# Minibinder design review: bacterial arsenate reductase

The target is a bacterial arsenate reductase.

Target sequence: MTEYLKNPLSRADFERFLTLLPNPAAELVRKDKRFKALELNEADYTTPETVVAVLLEHPELMQRPIIIRGERAVLARPGEMVEELLD

Starting binder: QINFESYEELEKLRRRKRINLKELFKNYLKEKGAEVYEDDLDGLAGVAEVFLRKGFKEEAFEVVKDYMKNQPKLNEEDVEKFEKYFEEFLKSQ

The two are predicted to dock like this:
């Protein structure tokens, strides 16, 4: 079964994403115009705990797409990475 | 049997499909006044293209629908209309 992210997301949801994804925790946080407008510092968001905290406060900063299939997940950037879940 | 003469030609086809999907998503979001995150749509179009190509049509619709449901500017009716628009778009390709 392919799962897509619900809205709103809970602490447990973000912790699950970080558990299933092979990416470093910092990669789940989008560091774009919105991040800069909030005057956040990238150095502060490098651990699972700090990443979960910022995403609970600012869920719009979550990197997407995240595709979950069973106990496996991929941050599909580029989108073709989802093929890893289909073999 | 469909044969592609080179890997380059196959990748051009897949890239074109991703571009068309991205434009479909972006245009609808703009119509509804929703925020357009280009990187999100690049990923979404890529995921949708893979699912469609691999025969996972329902999954392609689900992932796109879930993205649209999460947009504050889109209500349930907007998402249902988009699904119909998406289906019609795919038939026209």
């Amino acid at each position: 079964m392919t799962e897509y992210l619900k809205n709103p997301l809970s602490r447990a949801d973000f912790e699950r994403f970080l558990t299933l994804l092979p990416n470093p925790a910092a990669e789940l946080v989008r560091k774009d115009k919105r991040f800069k407008a909030l005057e956040l510092n990238e150095a502060d968001y490098t651990t699972p705990e700090t990443v979960v905290a910022v995403l609970l406060e600012h869920p719009e900063l979550m990197q997407r797409p995240i595709i979950i299939r069973g106990e496996r997940a991929v941050l599909a950037r580029p989108g073709e990475m989802v093929e890893e879940l289909l073999d | 049997q469909i044969n592609f003469e080179s890997y380059e030609e196959l990748e051009k086809l897949r890239r074109r499909k991703r571009i068309n999907l991205k434009e479909l998503f972006k245009n609808y979001l703009k119509e509804k006044g929703a925020e357009v995150y280009e990187d999100d749509l690049d990923g979404l179009a890529g995921v949708a293209e893979v699912f469609l190509r691999k025969g996972f049509k329902e999954e392609a619709f689900e992932v796109v629908k879930d993205y649209m449901k999460n947009q504050p500017k889109l209500n349930e009716e907007d998402v249902e209309k988009f699904e119909k628009y998406f289906e019609e778009f795919l038939k026209s390709q």

All structures here are predictions, and each change's effect on binding is computed rather than measured.

## Round 1: Glu59 to Asp

Changing Glu59 to Asp in the binder's third helix is predicted to boost binding. Glutamate only grazes target Thr2, whereas aspartate forms a salt bridge with target Arg69 and a hydrogen bond to Tyr4. The shorter side chain probably positions the same charge better. Asp59 enters the parent sequence.

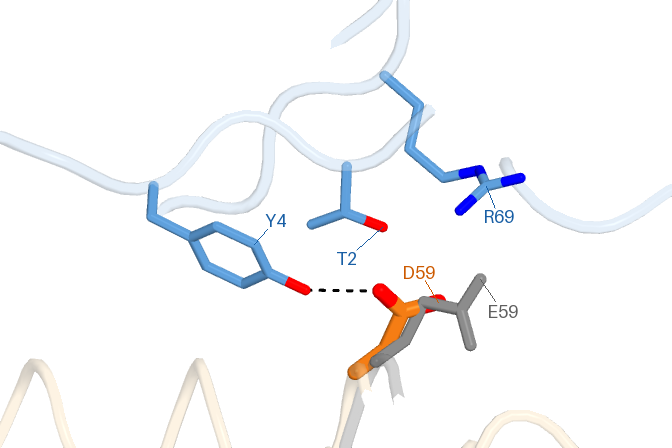
Glu59 (old, gray) to Asp (new, orange), with target Thr2, Tyr4 and Arg69 in blue. Each close-up shows one of several predicted models, with close polar atoms joined by dashes; the description keeps to bonds found in a majority of the models.

## Round 2: Phe56 to Tyr

Phe56 to Tyr, in a binder loop, leaves predicted binding about the same. Either ring rests against target Leu86, and the added hydroxyl finds no target partner. Phe56 stays.

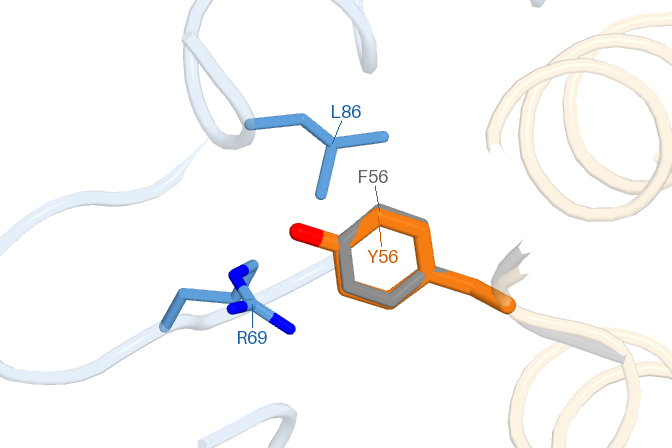
Phe56 to Tyr, with target Arg69 and Leu86.

## Round 3: Asn70 to Gln

A large boost in binding is predicted for Asn70 to Gln, in the third helix. Asparagine hydrogen-bonds to target Asn7. Glutamine, one methylene longer, bonds to the target's Lys6 backbone and lies against Asn7, Leu9 and Arg64, suggesting that reach matters here.

Elsewhere, binder Asp40 meets target Arg64, binder Val63 meets target Ile67, and the backbone of binder Lys69 bonds to target Asn7. Gln70 is carried forward.

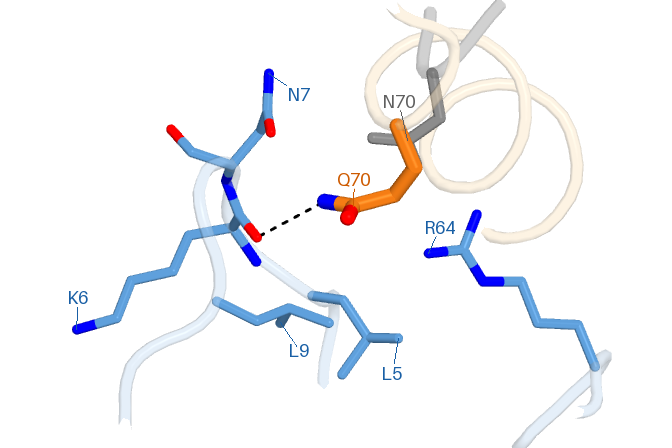
Asn70 to Gln, with target Lys6, Asn7, Leu9 and Arg64.

## Round 4: Positions 18, 51, 67 and 70

Together, Arg18 to Leu, Phe51 to Tyr, Tyr67 to Arg and Gln70 to Ser are predicted to diminish binding sharply. The binder cannot be placed reliably, so only the old contacts offer clues.

Leu18 cannot keep the first helix's salt bridge to target Glu80. Tyr51 brings a hydroxyl to a second-helix site facing hydrophobic target Val82 and Leu86. Arg67 puts a like charge where tyrosine touched target Arg64, and Ser70 lacks glutamine's reach. Any of these could contribute, and none is kept.

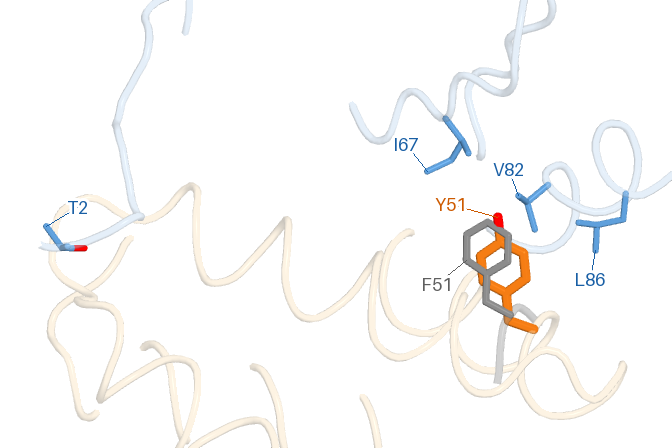
Phe51 to Tyr, with target Ile67, Val82 and Leu86.

## Round 5: Asp66 to Asn

Asp66 to Asn, in the third helix, is predicted to preserve binding. The amide keeps the hydrogen bond to the target's Leu5 backbone, adds one to the Glu3 backbone and touches Tyr4. Binder Asp59 trades its bond to target Tyr4 for one to the Thr2 backbone. Gains and losses may cancel, and Asp66 remains.

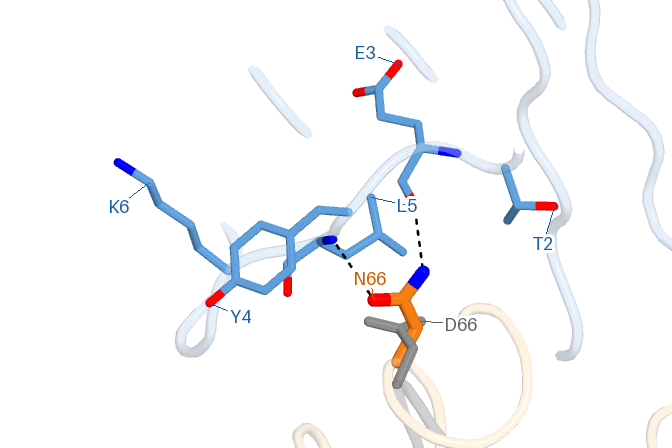
Asp66 to Asn, with target Glu3, Tyr4 and Leu5.

## Round 6: Positions 40, 50, 62 and 70

Combining Asp40 to Trp, Val50 to Lys, Glu62 to Leu and Gln70 to Val is predicted to diminish binding greatly, and no trustworthy bound structure emerges.

Tryptophan cannot replace aspartate's salt bridges to target Arg30 and Arg77. Lysine adds length and charge where valine fits against target Glu80, Val82 and Glu83. Leu62 removes an acid beside target Tyr4, and Val70 has no side-chain group for hydrogen bonding. Their effects cannot be separated here, and the parent sequence stands.

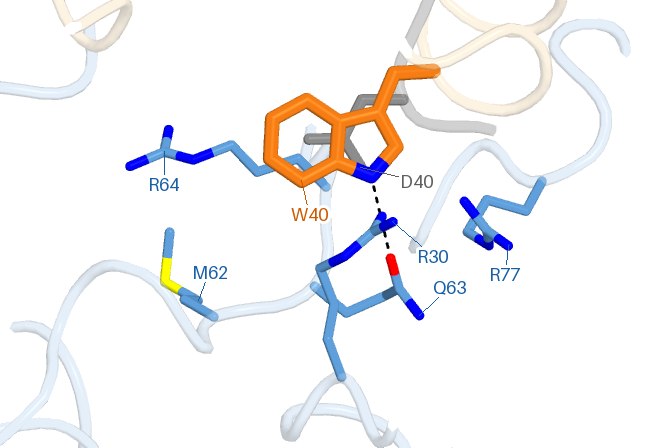
Asp40 to Trp, with target Arg30, Arg64 and Arg77.

## Round 7: Phe56 to Tyr

With Gln70 now present, Phe56 to Tyr again has little effect on predicted binding. Contact with target Leu86 persists, apparently needing only the shared ring. The substitution is set aside.

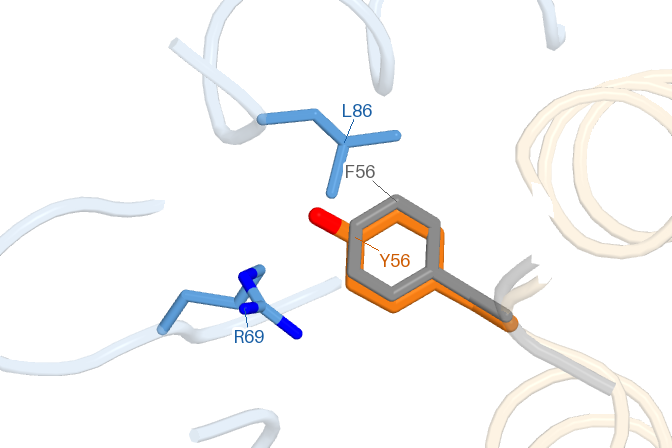
Phe56 to Tyr, beside target Arg69 and Leu86.

## Round 8: Tyr37 to Pro

Tyr37 to Pro, in a binder loop, is predicted to diminish binding severely. Tyrosine lies against target Arg30, which proline scarcely reaches. Nearby, binder Asp40 loses its salt bridge to target Arg77 and its contact with Arg64. An aromatic face suits arginine's flat, charged end, and proline may also distort the loop. Tyr37 is retained.

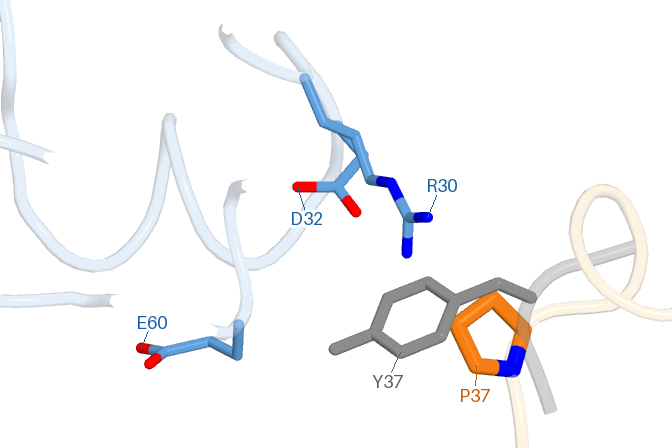
Tyr37 to Pro, with target Arg30, Asp32 and Glu60.

## Round 9: Asp40 to His

Asp40 to His, in the second helix, is also predicted to diminish binding steeply. Histidine hydrogen-bonds to target Arg30 and touches Arg64, but aspartate's salt bridges to Arg30 and Arg77 disappear. Binder Asp39 picks up target Arg30, while binder Gln70 loses its bond to the target's Lys6 backbone. This arginine cluster seems to need a negative charge at position 40, and Asp40 stays.

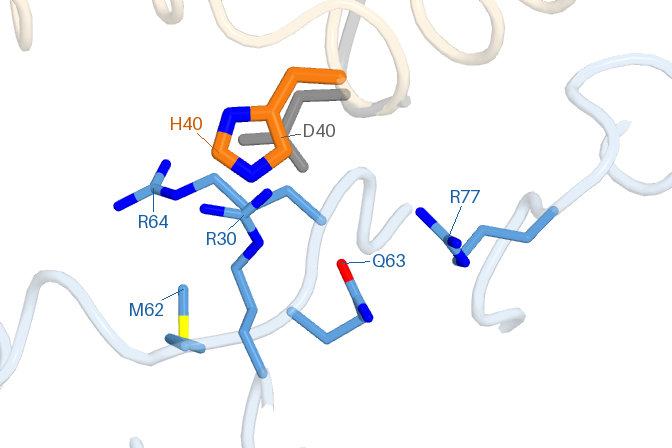
Asp40 to His, with target Arg30, Arg64 and Arg77.

## Round 10: Gln70 to Arg

For Gln70 to Arg, the prediction is greatly diminished binding. Arginine hydrogen-bonds to the target backbone at Leu5 and Lys6 but gives up contact with Asn7, Leu9 and Arg64. Binder Asp40 also loses target Arg64 and Arg77. A long, positive side chain may fit poorly near the target's Arg64, despite its backbone bonds. Gln70 remains.

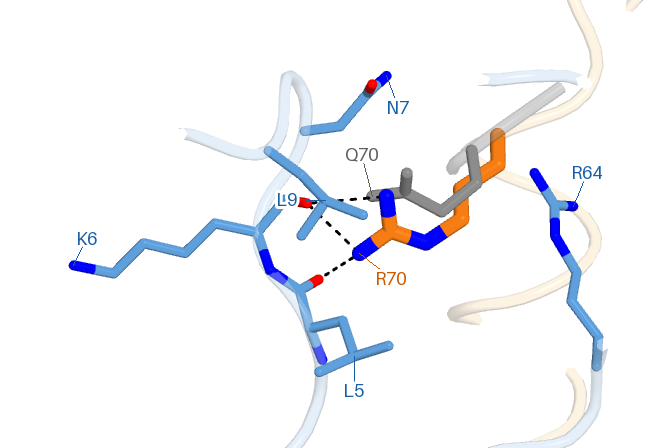
Gln70 to Arg, with target Leu5, Lys6, Asn7, Leu9 and Arg64.

## Round 11: Tyr37 to Ile

Tyr37 to Ile is predicted to diminish binding, though less than proline does. Isoleucine still touches target Arg30, but binder Asp40 loses target Arg64, and binder Lys69 and Gln70 lose their hydrogen bonds to target Asn7 and Lys6. The broad ring may seat the binder better than either aliphatic replacement, and it is kept.

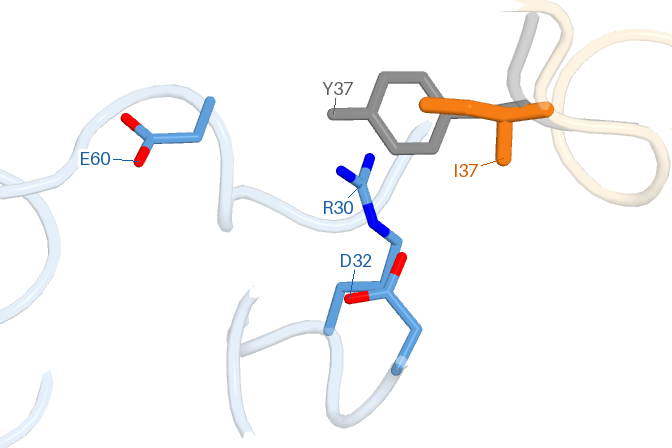
Tyr37 to Ile, with target Arg30, Asp32 and Glu60.

## Round 12: Glu62 to Leu

Glu62 to Leu, in the third helix, is predicted to boost binding. Glutamate touches target Tyr4, while leucine covers both Tyr4 and Thr2, whose ring and methyl group plausibly prefer a nonpolar neighbor. Binder Lys69 now hydrogen-bonds to target Tyr4 in place of binder Asp59, and binder Phe51 reaches target Ile67.

Leu62 joins the parent sequence. Its presence in round 6 shows how a combination can hide a useful substitution.

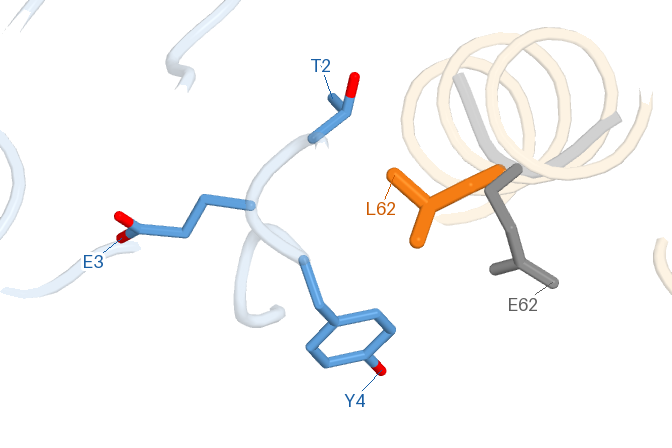
Glu62 to Leu, with target Thr2, Glu3 and Tyr4.

## Round 13: Gln70 to Met

Predicted binding is diminished by Gln70 to Met. Methionine nestles against target Leu5, Leu9 and Arg64 but loses the Lys6 backbone bond and the Asn7 contact. Binder Asp40 also loses a bond to the target's Arg64 backbone. Nonpolar contact apparently falls short of replacing these in this parent sequence, so Gln70 stays.

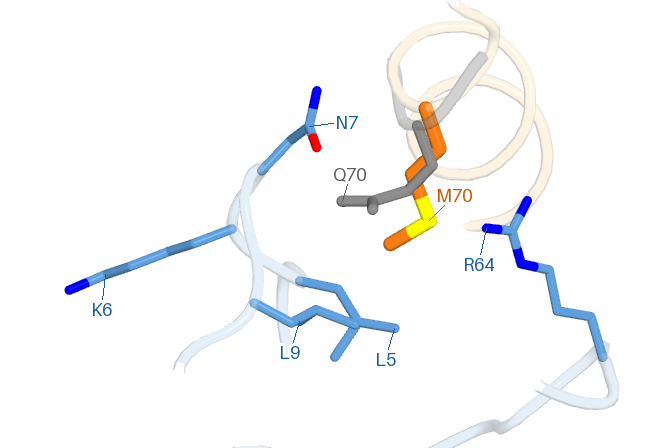
Gln70 to Met, with target Leu5, Lys6, Asn7, Leu9 and Arg64.

## Round 14: Positions 47, 50, 56 and 66

Val47 to Ala, Val50 to Ile, Phe56 to Tyr and Asp66 to Asn are jointly predicted to boost binding.

In the second helix, Ala47 keeps target Val82 but gives up Ile67 and Gly79, while the larger Ile50 retains target Glu80, Val82 and Glu83. Tyr56 now touches target Arg69 as well as Leu86 and bonds to the Asp87 backbone. Asn66 again adds a bond to the target's Glu3 backbone. Binder Leu44 gains target Pro65, although binder Arg53 loses its salt bridge to target Glu83.

The helix may settle differently with these resized side chains. Tyr56 and Asn66 were each neutral alone in earlier backgrounds, but no single substitution can be credited. All are carried forward.

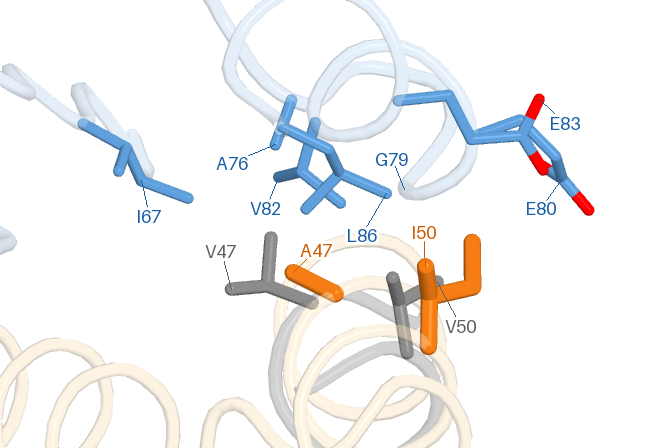
Val50 to Ile and Val47 to Ala, with target Ile67, Gly79, Glu80, Val82 and Glu83.

## Round 15: Gln70 to Met

On the updated parent sequence, Gln70 to Met is predicted to preserve binding. Methionine again loses the target's Lys6 backbone bond while touching Leu5 and Leu9. This time binder Lys69 gains a bond to the target's Leu5 backbone, which may compensate, and glutamine has no Asn7 contact to lose. Gln70 is retained.

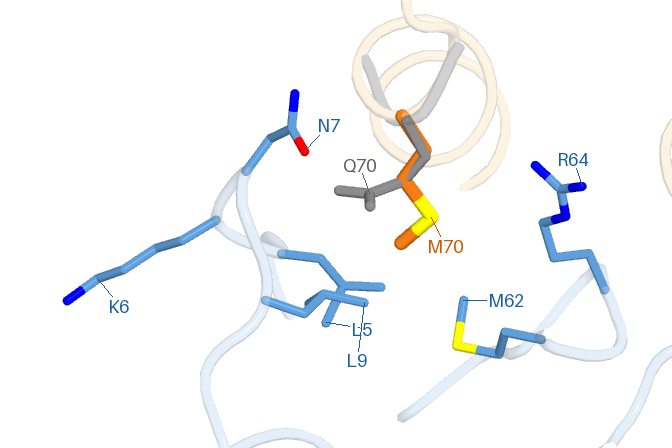
Gln70 to Met, beside target Leu5, Lys6 and Leu9.

## Round 16: Lys69 to Ala

Lys69 to Ala, in the third helix, barely changes predicted binding. Alanine only skims target Tyr4 and Asn7, where lysine made hydrogen bonds, and binder Gln70 loses its bond to target Lys6. New contacts, including binder Lys65 with target Tyr4 and binder Leu62 with target Met1, may offset this. Lys69 stays.

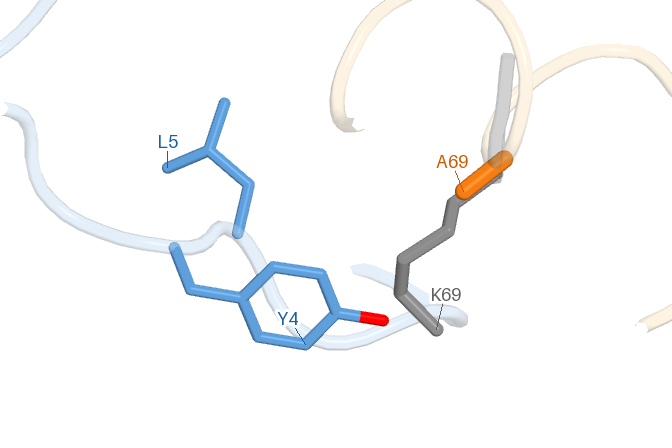
Lys69 to Ala, with target Tyr4 and Leu5.

## Round 17: Positions 56, 65, 70 and 77

Tyr56 to Phe, Lys65 to Arg, Gln70 to Met and Glu77 to Lys together leave predicted binding essentially level. Phe56 keeps target Arg69 and Leu86 but loses the Asp87 backbone bond. Met70 behaves as in round 15. Position 65 only brushes target Tyr4 either way, and position 77, in the fourth helix, has no consistent target contact. None is adopted.

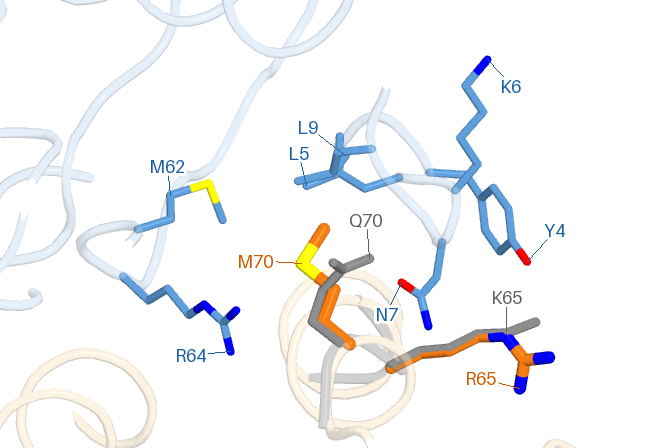
Gln70 to Met and Lys65 to Arg, with target Tyr4, Leu5, Lys6 and Leu9.

## The final design

The best design comes from round 14 and carries Ala47, Ile50, Tyr56, Asp59, Leu62, Asn66 and Gln70. It is predicted to bind far better than the starting binder, with a confidently modelled interface.

Final binder: QINFESYEELEKLRRRKRINLKELFKNYLKEKGAEVYEDDLDGLAGAAEIFLRKGYKEDAFLVVKNYMKQQPKLNEEDVEKFEKYFEEFLKSQ

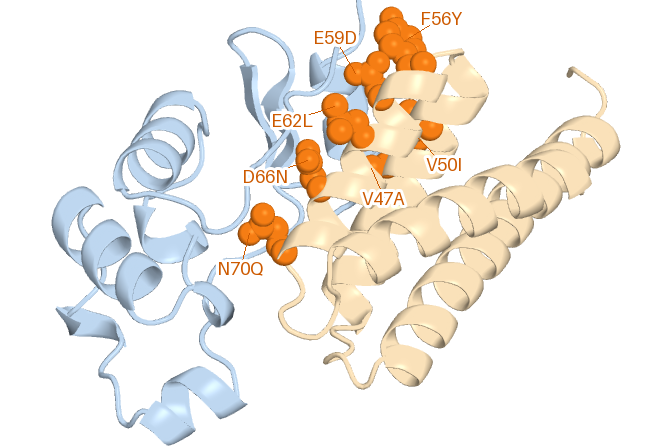
The final complex, with the target pale blue, the binder pale orange and side chains that differ from the start as orange spheres.

## What this target wants

At target Arg30, Arg64 and Arg77, the predictions favor an aromatic ring at binder position 37 and an acid at 40, accompanied by Asp39. Proline or isoleucine at 37 and histidine at 40 are best avoided.

Along the target's N-terminal loop, they favor a short acid at binder position 59, which also pairs with target Arg69, and leucine at 62 against target Thr2 and Tyr4. Binder position 66 takes Asp or Asn, and Lys69 appears dispensable. Position 70 seems to need a neutral side chain long enough to reach target Leu9. Glutamine is the most dependable, methionine matches it only in the later background, and asparagine and arginine fare much worse.

Around target Ile67, Val82 and Leu86, the favored design presents nonpolar Ala47, Ile50 and Phe51, with an aromatic ring at 56, where Phe and Tyr perform alike. Binder Arg18 pairs with target Glu80 alongside. Positions 18, 47, 50 and 51 change only in combinations, so their individual preferences remain uncertain.